The target is the small subunit of nitrite reductase (NADH) from Escherichia coli.

Target sequence: MSQWKDICKIDDILPETGVCALLGDEQVAIFRPYHSDQVFAISNIDPFFESSVLSRGLIAEHQGELWVASPLKKQRFRLSDGLCMEDEQFSVKHYEARVKDGVVQLRG

Starting binder: MLKVELLSSKKGYDYDDDEFTVYSAKVNGIKFSFVLYASEGVESEEDIKREAREWVKEDFFVYIQ

Modelled complex:
Amino acid sequence: MSQWKDICKIDDILPETGVCALLGDEQVAIFRPYHSDQVFAISNIDPFFESSVLSRGLIAEHQGELWVASPLKKQRFRLSDGLCMEDEQFSVKHYEARVKDGVVQLRG
Amino acid sequence: MLKVELLSSKKGYDYDDDEFTVYSAKVNGIKFSFVLYASEGVESEEDIKREAREWVKEDFFVYIQ
């Protein structure tokens, strides 16, 4: 079973924003959509441009689910599983994320 | 100072048809890519490298190995 890895403190992520962390050689975008400890993690790489931009995207709710829109062409990636709304073949890797004792943890 | 090596660039157009360029670069040996819009007026290689450094500084990185 994969181990949880400590990443940062929850206070390092402003509500309604995301940050990027390196997990080995993988760039992971971690999002904190609300003023709470709820966090989500997906690949930081926009698959249409192979660019490190998703952590800078706009978080939006659509039909009860949270998405991030890439800054480039606004393709939307679901925070719960990485699904690309516009083309599921371009979906991105999802990582398990949680906060425990004020620490953001990832498990891939 | 973060060492920047520009690798490649590729032009694109965003949702509103505004032109941007995606730059691929190594910043202290780690590959990153970032975006500059034509309207920002960043012209010189040195200014492009400065933008790469700012991009990396604005992202928070926590290394776990």

All structures and substitution effects described here are computational predictions, not experimental measurements.

## Variant 1

The pair p.Asp59Thr/p.Phe60Pro leaves predicted affinity about where it is in the starting design. It removes a charge from the binder's helix and puts a rigid proline in the following loop. Neither version can be placed reliably on the target, so there are no contacts to compare, and the starting design remains the current lead.

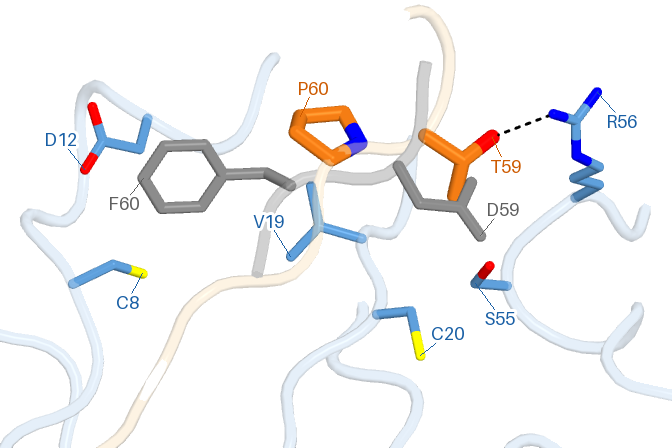
The p.Asp59Thr/p.Phe60Pro site, with old side chains in gray, new ones in orange, and target residues, including Val19, Cys20 and Arg56, in blue. These views use one predicted model apiece and draw its polar contacts as dashes; the text counts only contacts that most of the models share.

## Variant 2

On its own, p.Trp55His is predicted to be harmless but of no benefit. A smaller, more polar ring in the binder's helix leaves the binding mode uncertain, and the substitution is not kept.

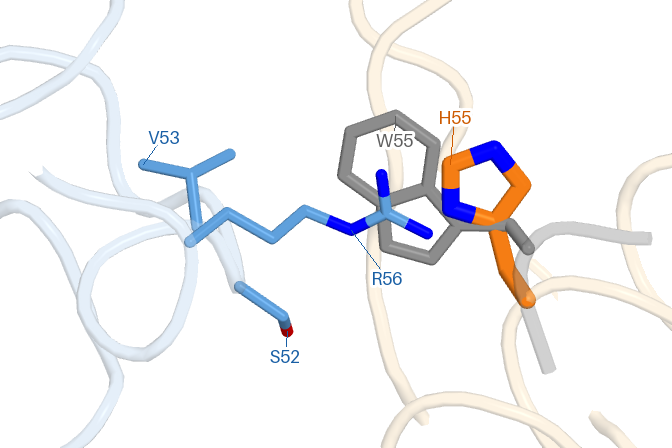
Substitution p.Trp55His beside target Ser52, Val53 and Arg56.

## Variant 3

With p.Lys31Met/p.Phe61Ile/p.Val62Phe, predicted affinity is essentially unchanged. The model does, however, settle into a defined arrangement. Binder Met31, in the third strand, makes a backbone hydrogen bond to target Gln27. In the binder's terminal loop, Ile61 rests against target Cys8 and Val19 and pairs with the backbone of Cys20, while binder Phe62 meets target Leu22. Plausible contacts need not amount to an improvement, and the current lead stays.

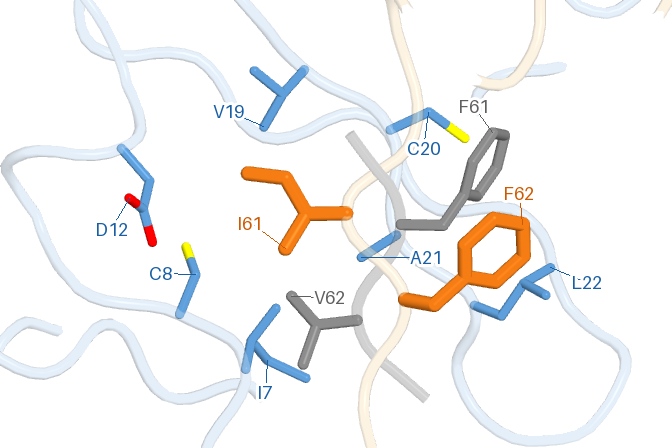
Substitutions p.Phe61Ile/p.Val62Phe with target Cys8, Val19, Cys20 and Leu22.

## Variant 4

The combination p.Ile30Met/p.Val62Phe/p.Ile64Met is predicted to be neutral and is set aside. Each substitution exchanges one hydrophobic side chain for another, in the binder's third strand or terminal loop, and no dependable binding mode emerges.

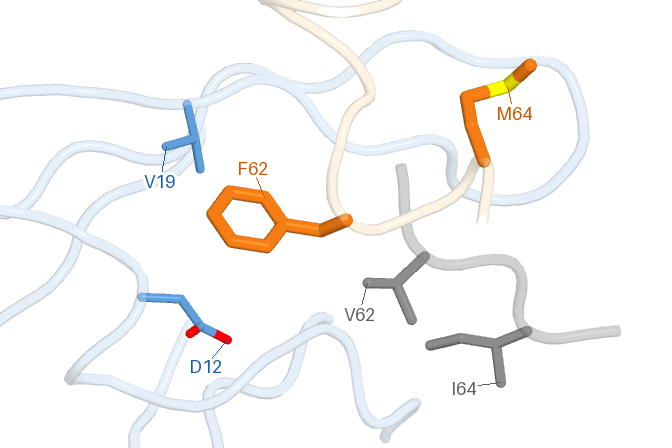
Substitutions p.Val62Phe/p.Ile64Met near target Asp12 and Val19, with the old binder superimposed on the new pose.

## Variant 5

A poorer predicted binder results from p.Phe20Tyr/p.Phe32Asp/p.Ser33Asn, which is dropped. The binder's second and third strands become more polar, and aspartate and asparagine are generally poor strand formers. The sheet may suffer, but with neither complex well defined, contacts cannot confirm this.

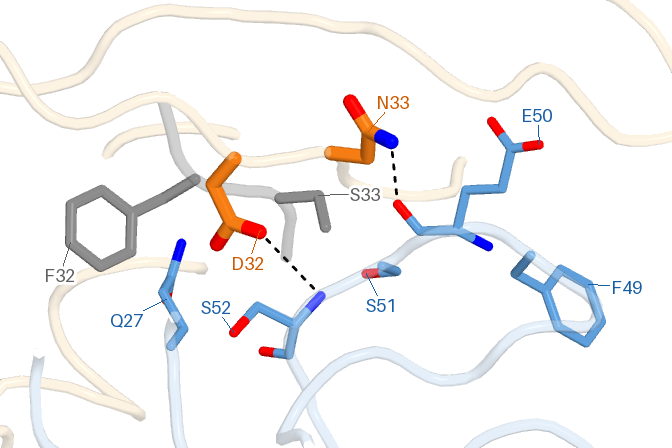
Substitutions p.Phe32Asp/p.Ser33Asn with target Gln27 and the stretch from Phe49 to Ser52.

## Variant 6

The single substitution p.Phe61Val is predicted to be slightly helpful, and this variant becomes the current lead. The previously unplaced binder now has a defined position, with its loop residue Val61 against target Cys8 and Val19 and hydrogen bonded, backbone to backbone, with Cys20. Isoleucine makes the same contacts in variant 3. A compact, β-branched side chain may therefore let the loop approach the target strand more readily than phenylalanine does.

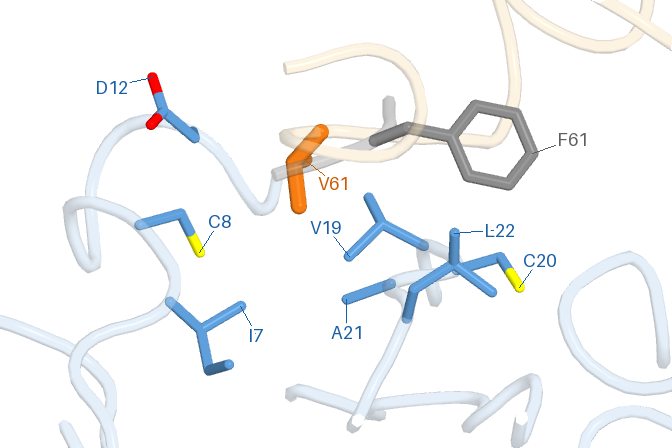
Substitution p.Phe61Val among target residues including Cys8, Val19 and Cys20.

## Variant 7

Predicted affinity holds level with p.Trp55Phe/p.Tyr63Lys. In the current lead, helix residue Trp55 lies against target Val53 and Arg56 and hydrogen bonds to the Ser52 backbone. Phenylalanine has no ring donor and only grazes this area. Binder Lys63 gives up the tyrosine's contact with target Leu22, which binder Phe32 now touches. The contacts of both original rings appear dispensable, though the variant is not adopted.

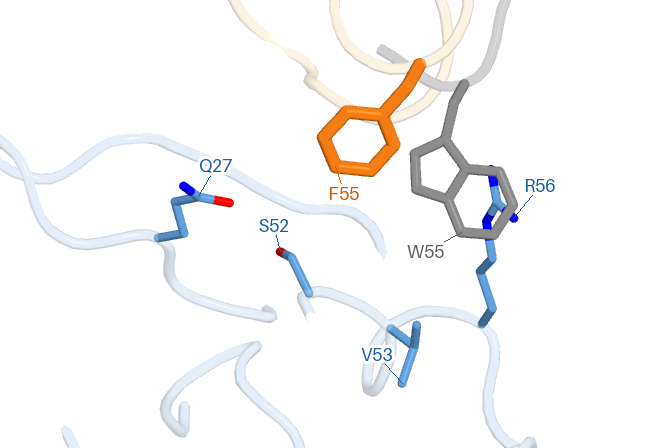
Substitution p.Trp55Phe with target Gln27, Ser52, Val53 and Arg56.

## Variant 8

Neither gain nor loss is predicted for p.Tyr15Trp/p.Tyr63Ile, so the current lead stands. Binder loop residue 15 keeps its backbone bond with target Leu72 and its contact with Lys74, and the larger ring also reaches Lys73. Binder Ile63 loses the tyrosine's hold on target Leu22. These changes may cancel, or each may matter little.

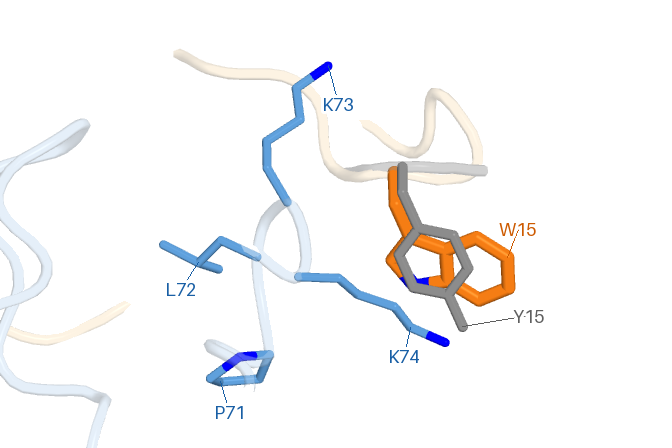
Substitution p.Tyr15Trp beside target Pro71, Leu72, Lys73 and Lys74.

## Variant 9

Predicted affinity is slightly lower for p.Asp59Gln/p.Val62Trp, which is not retained. In the current lead, helix residue Asp59 forms a salt bridge with target Arg56, and loop residue Val62 touches target Ile7. The variant has no reliable placement. Tryptophan may crowd the target strand, or glutamine may fit poorly beside Arg56, but the effects cannot be separated.

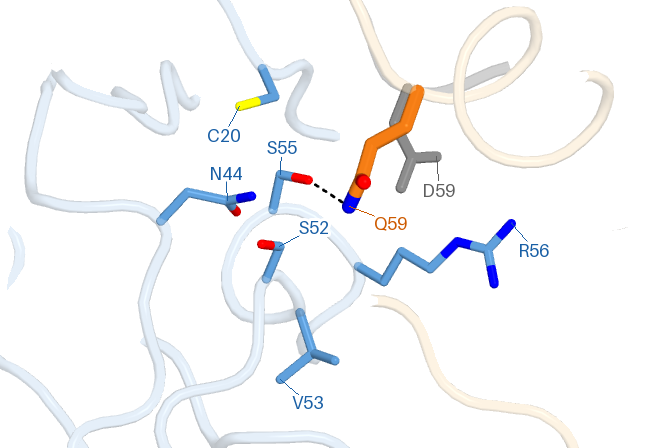
Substitution p.Asp59Gln with target residues including Cys20, Asn44 and Arg56.

## Variant 10

The pair p.Tyr13Glu/p.Ile30Leu is predicted to be harmless, without displacing the current lead. Binder residue 13, in the first strand, bonds to target Lys73 through its backbone, which presumably explains why so different a side chain is tolerated. Binder Leu30 sits more fully against target Leu22 than isoleucine does, while the salt bridge from binder Glu58 to target Arg56 disappears.

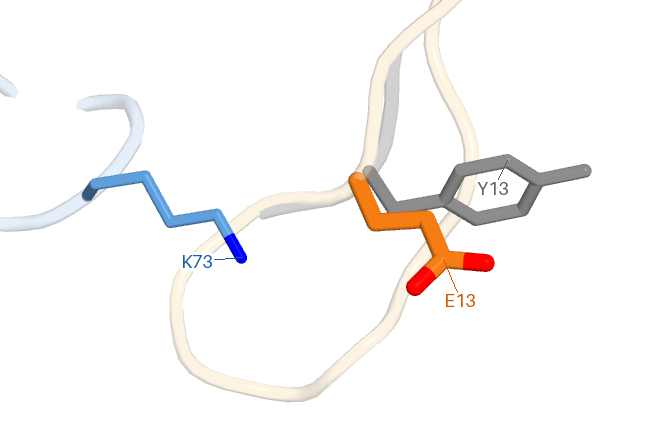
Substitution p.Tyr13Glu next to target Lys73.

## Variant 11

Together, p.Asp14Tyr/p.Glu58Asp are predicted to be harmful and are discarded. Binder Asp14, in the first strand, normally touches target Leu72, and binder Glu58 reaches from the helix to target Arg56. After the substitutions the binding mode is uncertain. Variants 7 and 10 lose that salt bridge without penalty, so the bulk of tyrosine or the low helix propensity of aspartate seems a likelier cause.

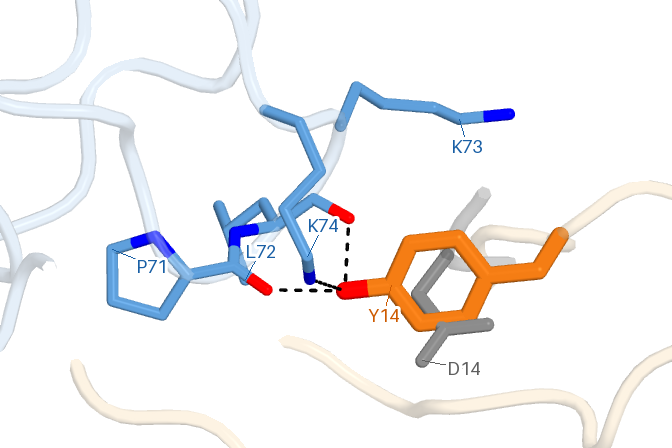
Substitution p.Asp14Tyr with the target segment from Pro71 to Lys74.

## Variant 12

Predicted affinity is higher with p.Ser33Ala/p.Asp59Thr, and both substitutions enter the current lead. In the binder's third strand, Ala33 gives up the serine hydroxyl's bonds to target Glu50 and Ser52, but fits against Ser51 and pairs with the Ser52 backbone. Binder Thr59 replaces the salt bridge to target Arg56 with a hydrogen bond and keeps its backbone bond to Cys20. Better main-chain pairing may outweigh the lost charge pair, although neither substitution is tested alone.

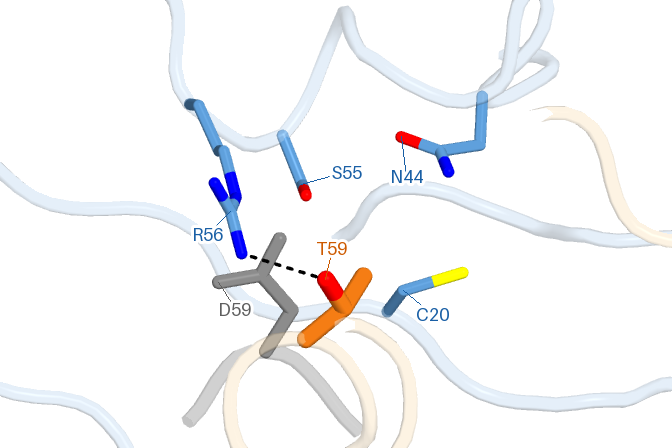
Substitution p.Asp59Thr with target Cys20, Asn44, Ser55 and Arg56.

## Variant 13

The variant p.Val22Phe/p.Ala33Asp is a far poorer predicted binder and is rejected. Binder Val22 and Ala33, on the second and third strands, both lie against target Ser51, and with both enlarged the model finds no dependable arrangement. The sheet probably approaches this target loop too closely to admit an aromatic ring, a partly buried carboxylate, or the two together.

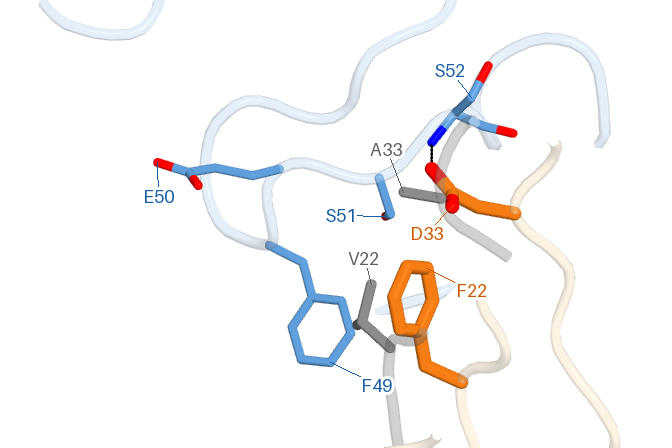
Substitutions p.Val22Phe/p.Ala33Asp beside target Phe49, Glu50, Ser51 and Ser52.

## Variant 14

For p.Trp55Tyr/p.Thr59Glu/p.Phe60Tyr, predicted affinity is lower, and the current lead is unchanged. The new polar contacts look attractive: binder Tyr55 hydrogen bonds to target Ser52, binder Glu59 forms a salt bridge with target Arg56, and binder Tyr60 bonds to target Gln27 and Ser52 while preserving the phenylalanine's packing. However, binder Ala33 loses its contact with target Ser51 and a backbone bond to Ser52. The added groups may disturb the neighbouring strand or fail to repay the cost of shedding water.

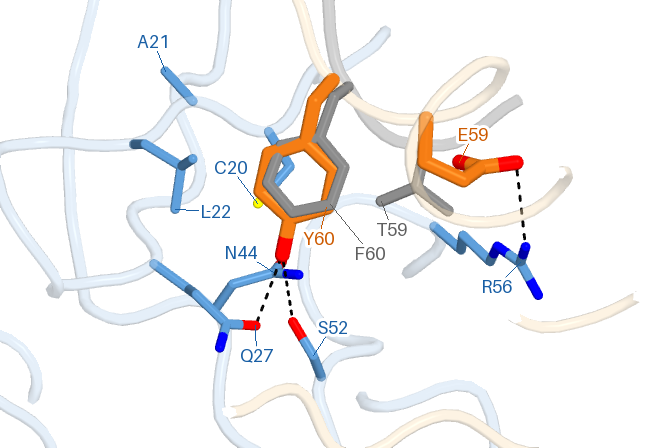
Substitutions p.Thr59Glu/p.Phe60Tyr with target residues including Cys20, Gln27, Ser52 and Arg56.

## Variant 15

The variant p.Ile30His/p.Trp55His is a far better predicted binder and takes over as the current lead. Binder His30 touches target Leu22, as isoleucine does. Binder His55 loses the tryptophan's contact with target Val53, stays against Arg56 and gains a backbone hydrogen bond to it. These modest differences do not readily explain so large a gain. Since p.Trp55His alone is neutral in variant 2, the benefit may depend on His30 or on the substitutions adopted in between.

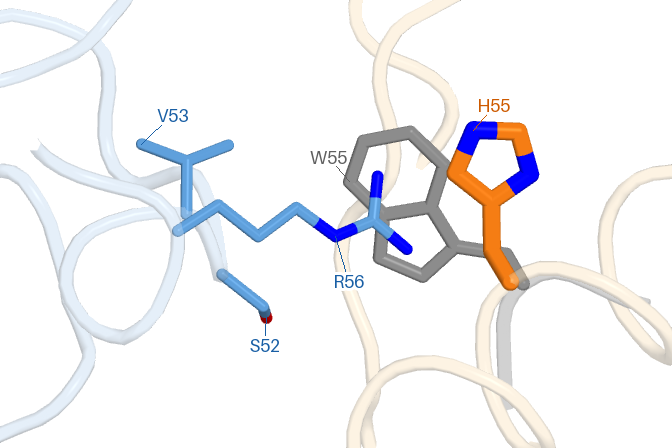
Substitution p.Trp55His with target Ser52, Val53 and Arg56.

## Variant 16

Predicted affinity falls sharply with p.Tyr37Leu/p.Thr59Gln/p.Val61Phe, and none of these is kept. Binder Phe61 still touches target Asp12 and Val19 but loses Cys8 and the backbone bond to Cys20. Binder Gln59 bonds to target Asn44, Ser52 and Ser55 instead of Arg56. In the binder's third strand, Leu37 loses only a glancing contact with target Pro71 and Leu72. Reversing variant 6 plausibly pushes the loop off the target strand, though the other substitutions may share the blame.

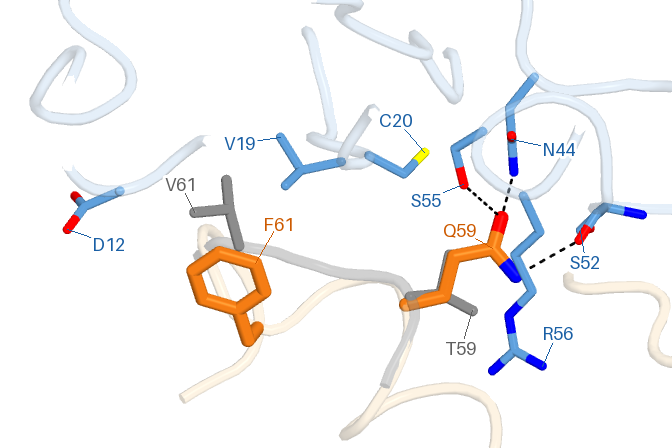
Substitutions p.Thr59Gln/p.Val61Phe with target residues including Asp12, Val19, Cys20, Asn44 and Arg56.

## Variant 17

The set p.Phe32Leu/p.Ala33Gly/p.His55Phe is predicted to be helpful and is carried forward. Binder Leu32 only brushes target Ser52, where phenylalanine makes fuller contact, and binder Gly33 preserves the backbone bonds to that serine. Binder Phe55 lies against target Ser52 and Arg56 without the histidine residue's hydrogen bond. Farther away, binder Val62 gains contacts with target Ile7 and Ala21 and a backbone bond with Leu22. Smaller strand residues may let the terminal loop seat better, but no single substitution can be credited.

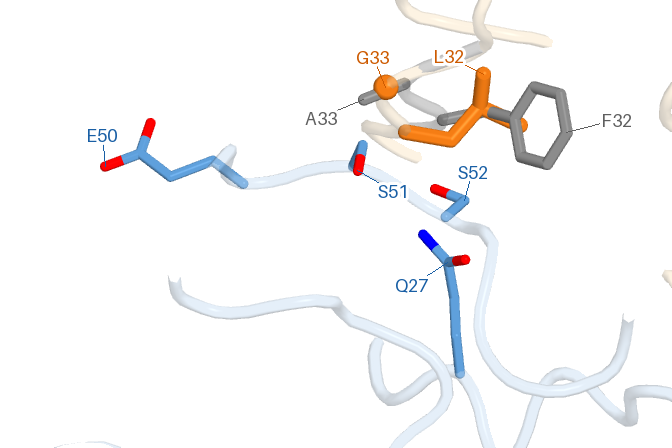
Substitutions p.Phe32Leu/p.Ala33Gly with target Gln27, Glu50, Ser51 and Ser52.

## What the predictions favor

Variant 17 is the best design overall and a far better predicted binder than the starting sequence.

Final binder: MLKVELLSSKKGYDYDDDEFTVYSAKVNGHKLGFVLYASEGVESEEDIKREAREFVKETFVVYIQ

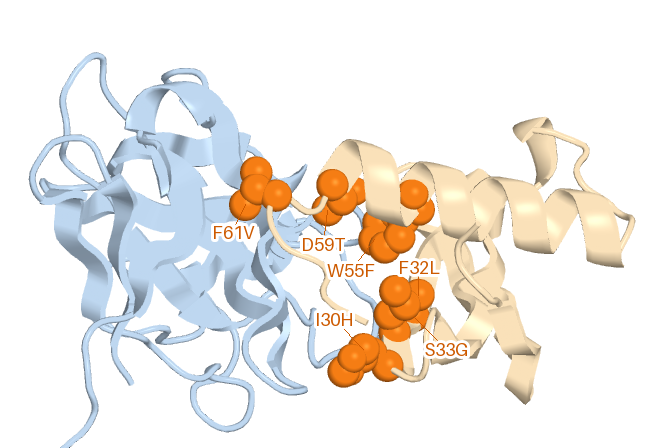
The whole final complex, with the target in pale blue, the binder in pale orange and side chains that differ from the start as orange spheres.

The predictions favor backbone hydrogen bonds supported by side chains that allow a close approach. Binder residues 59, 61 and 62 pair with the target strand at Cys20 and Leu22. Hydrophobic packing accompanies these bonds, with binder Phe60 across that strand and compact valines at 61 and 62. Valine at 61 is the only substitution shown to help by itself, and only slightly.

A second attachment joins binder residue 33 to target Ser52, where the better designs carry alanine or glycine, with valine nearby at 22. A third uses the backbones of binder residues 13 and 15 against target Lys73 and Leu72 and tolerates the side-chain changes tried. Around target Arg56, the favored binders have threonine at 59 and histidine or phenylalanine at 55. Binder His30 touches target Leu22 and, in the final model, hydrogen bonds to Asp25.

The predictions disfavor combinations that put large rings at binder positions 14, 22 or 61, aspartate or asparagine at 33, or glutamine or glutamate at 59, although these warnings come mostly from grouped substitutions. Extra side-chain hydrogen bonds and salt bridges do not reliably raise predicted affinity, particularly when backbone bonds are lost along the way.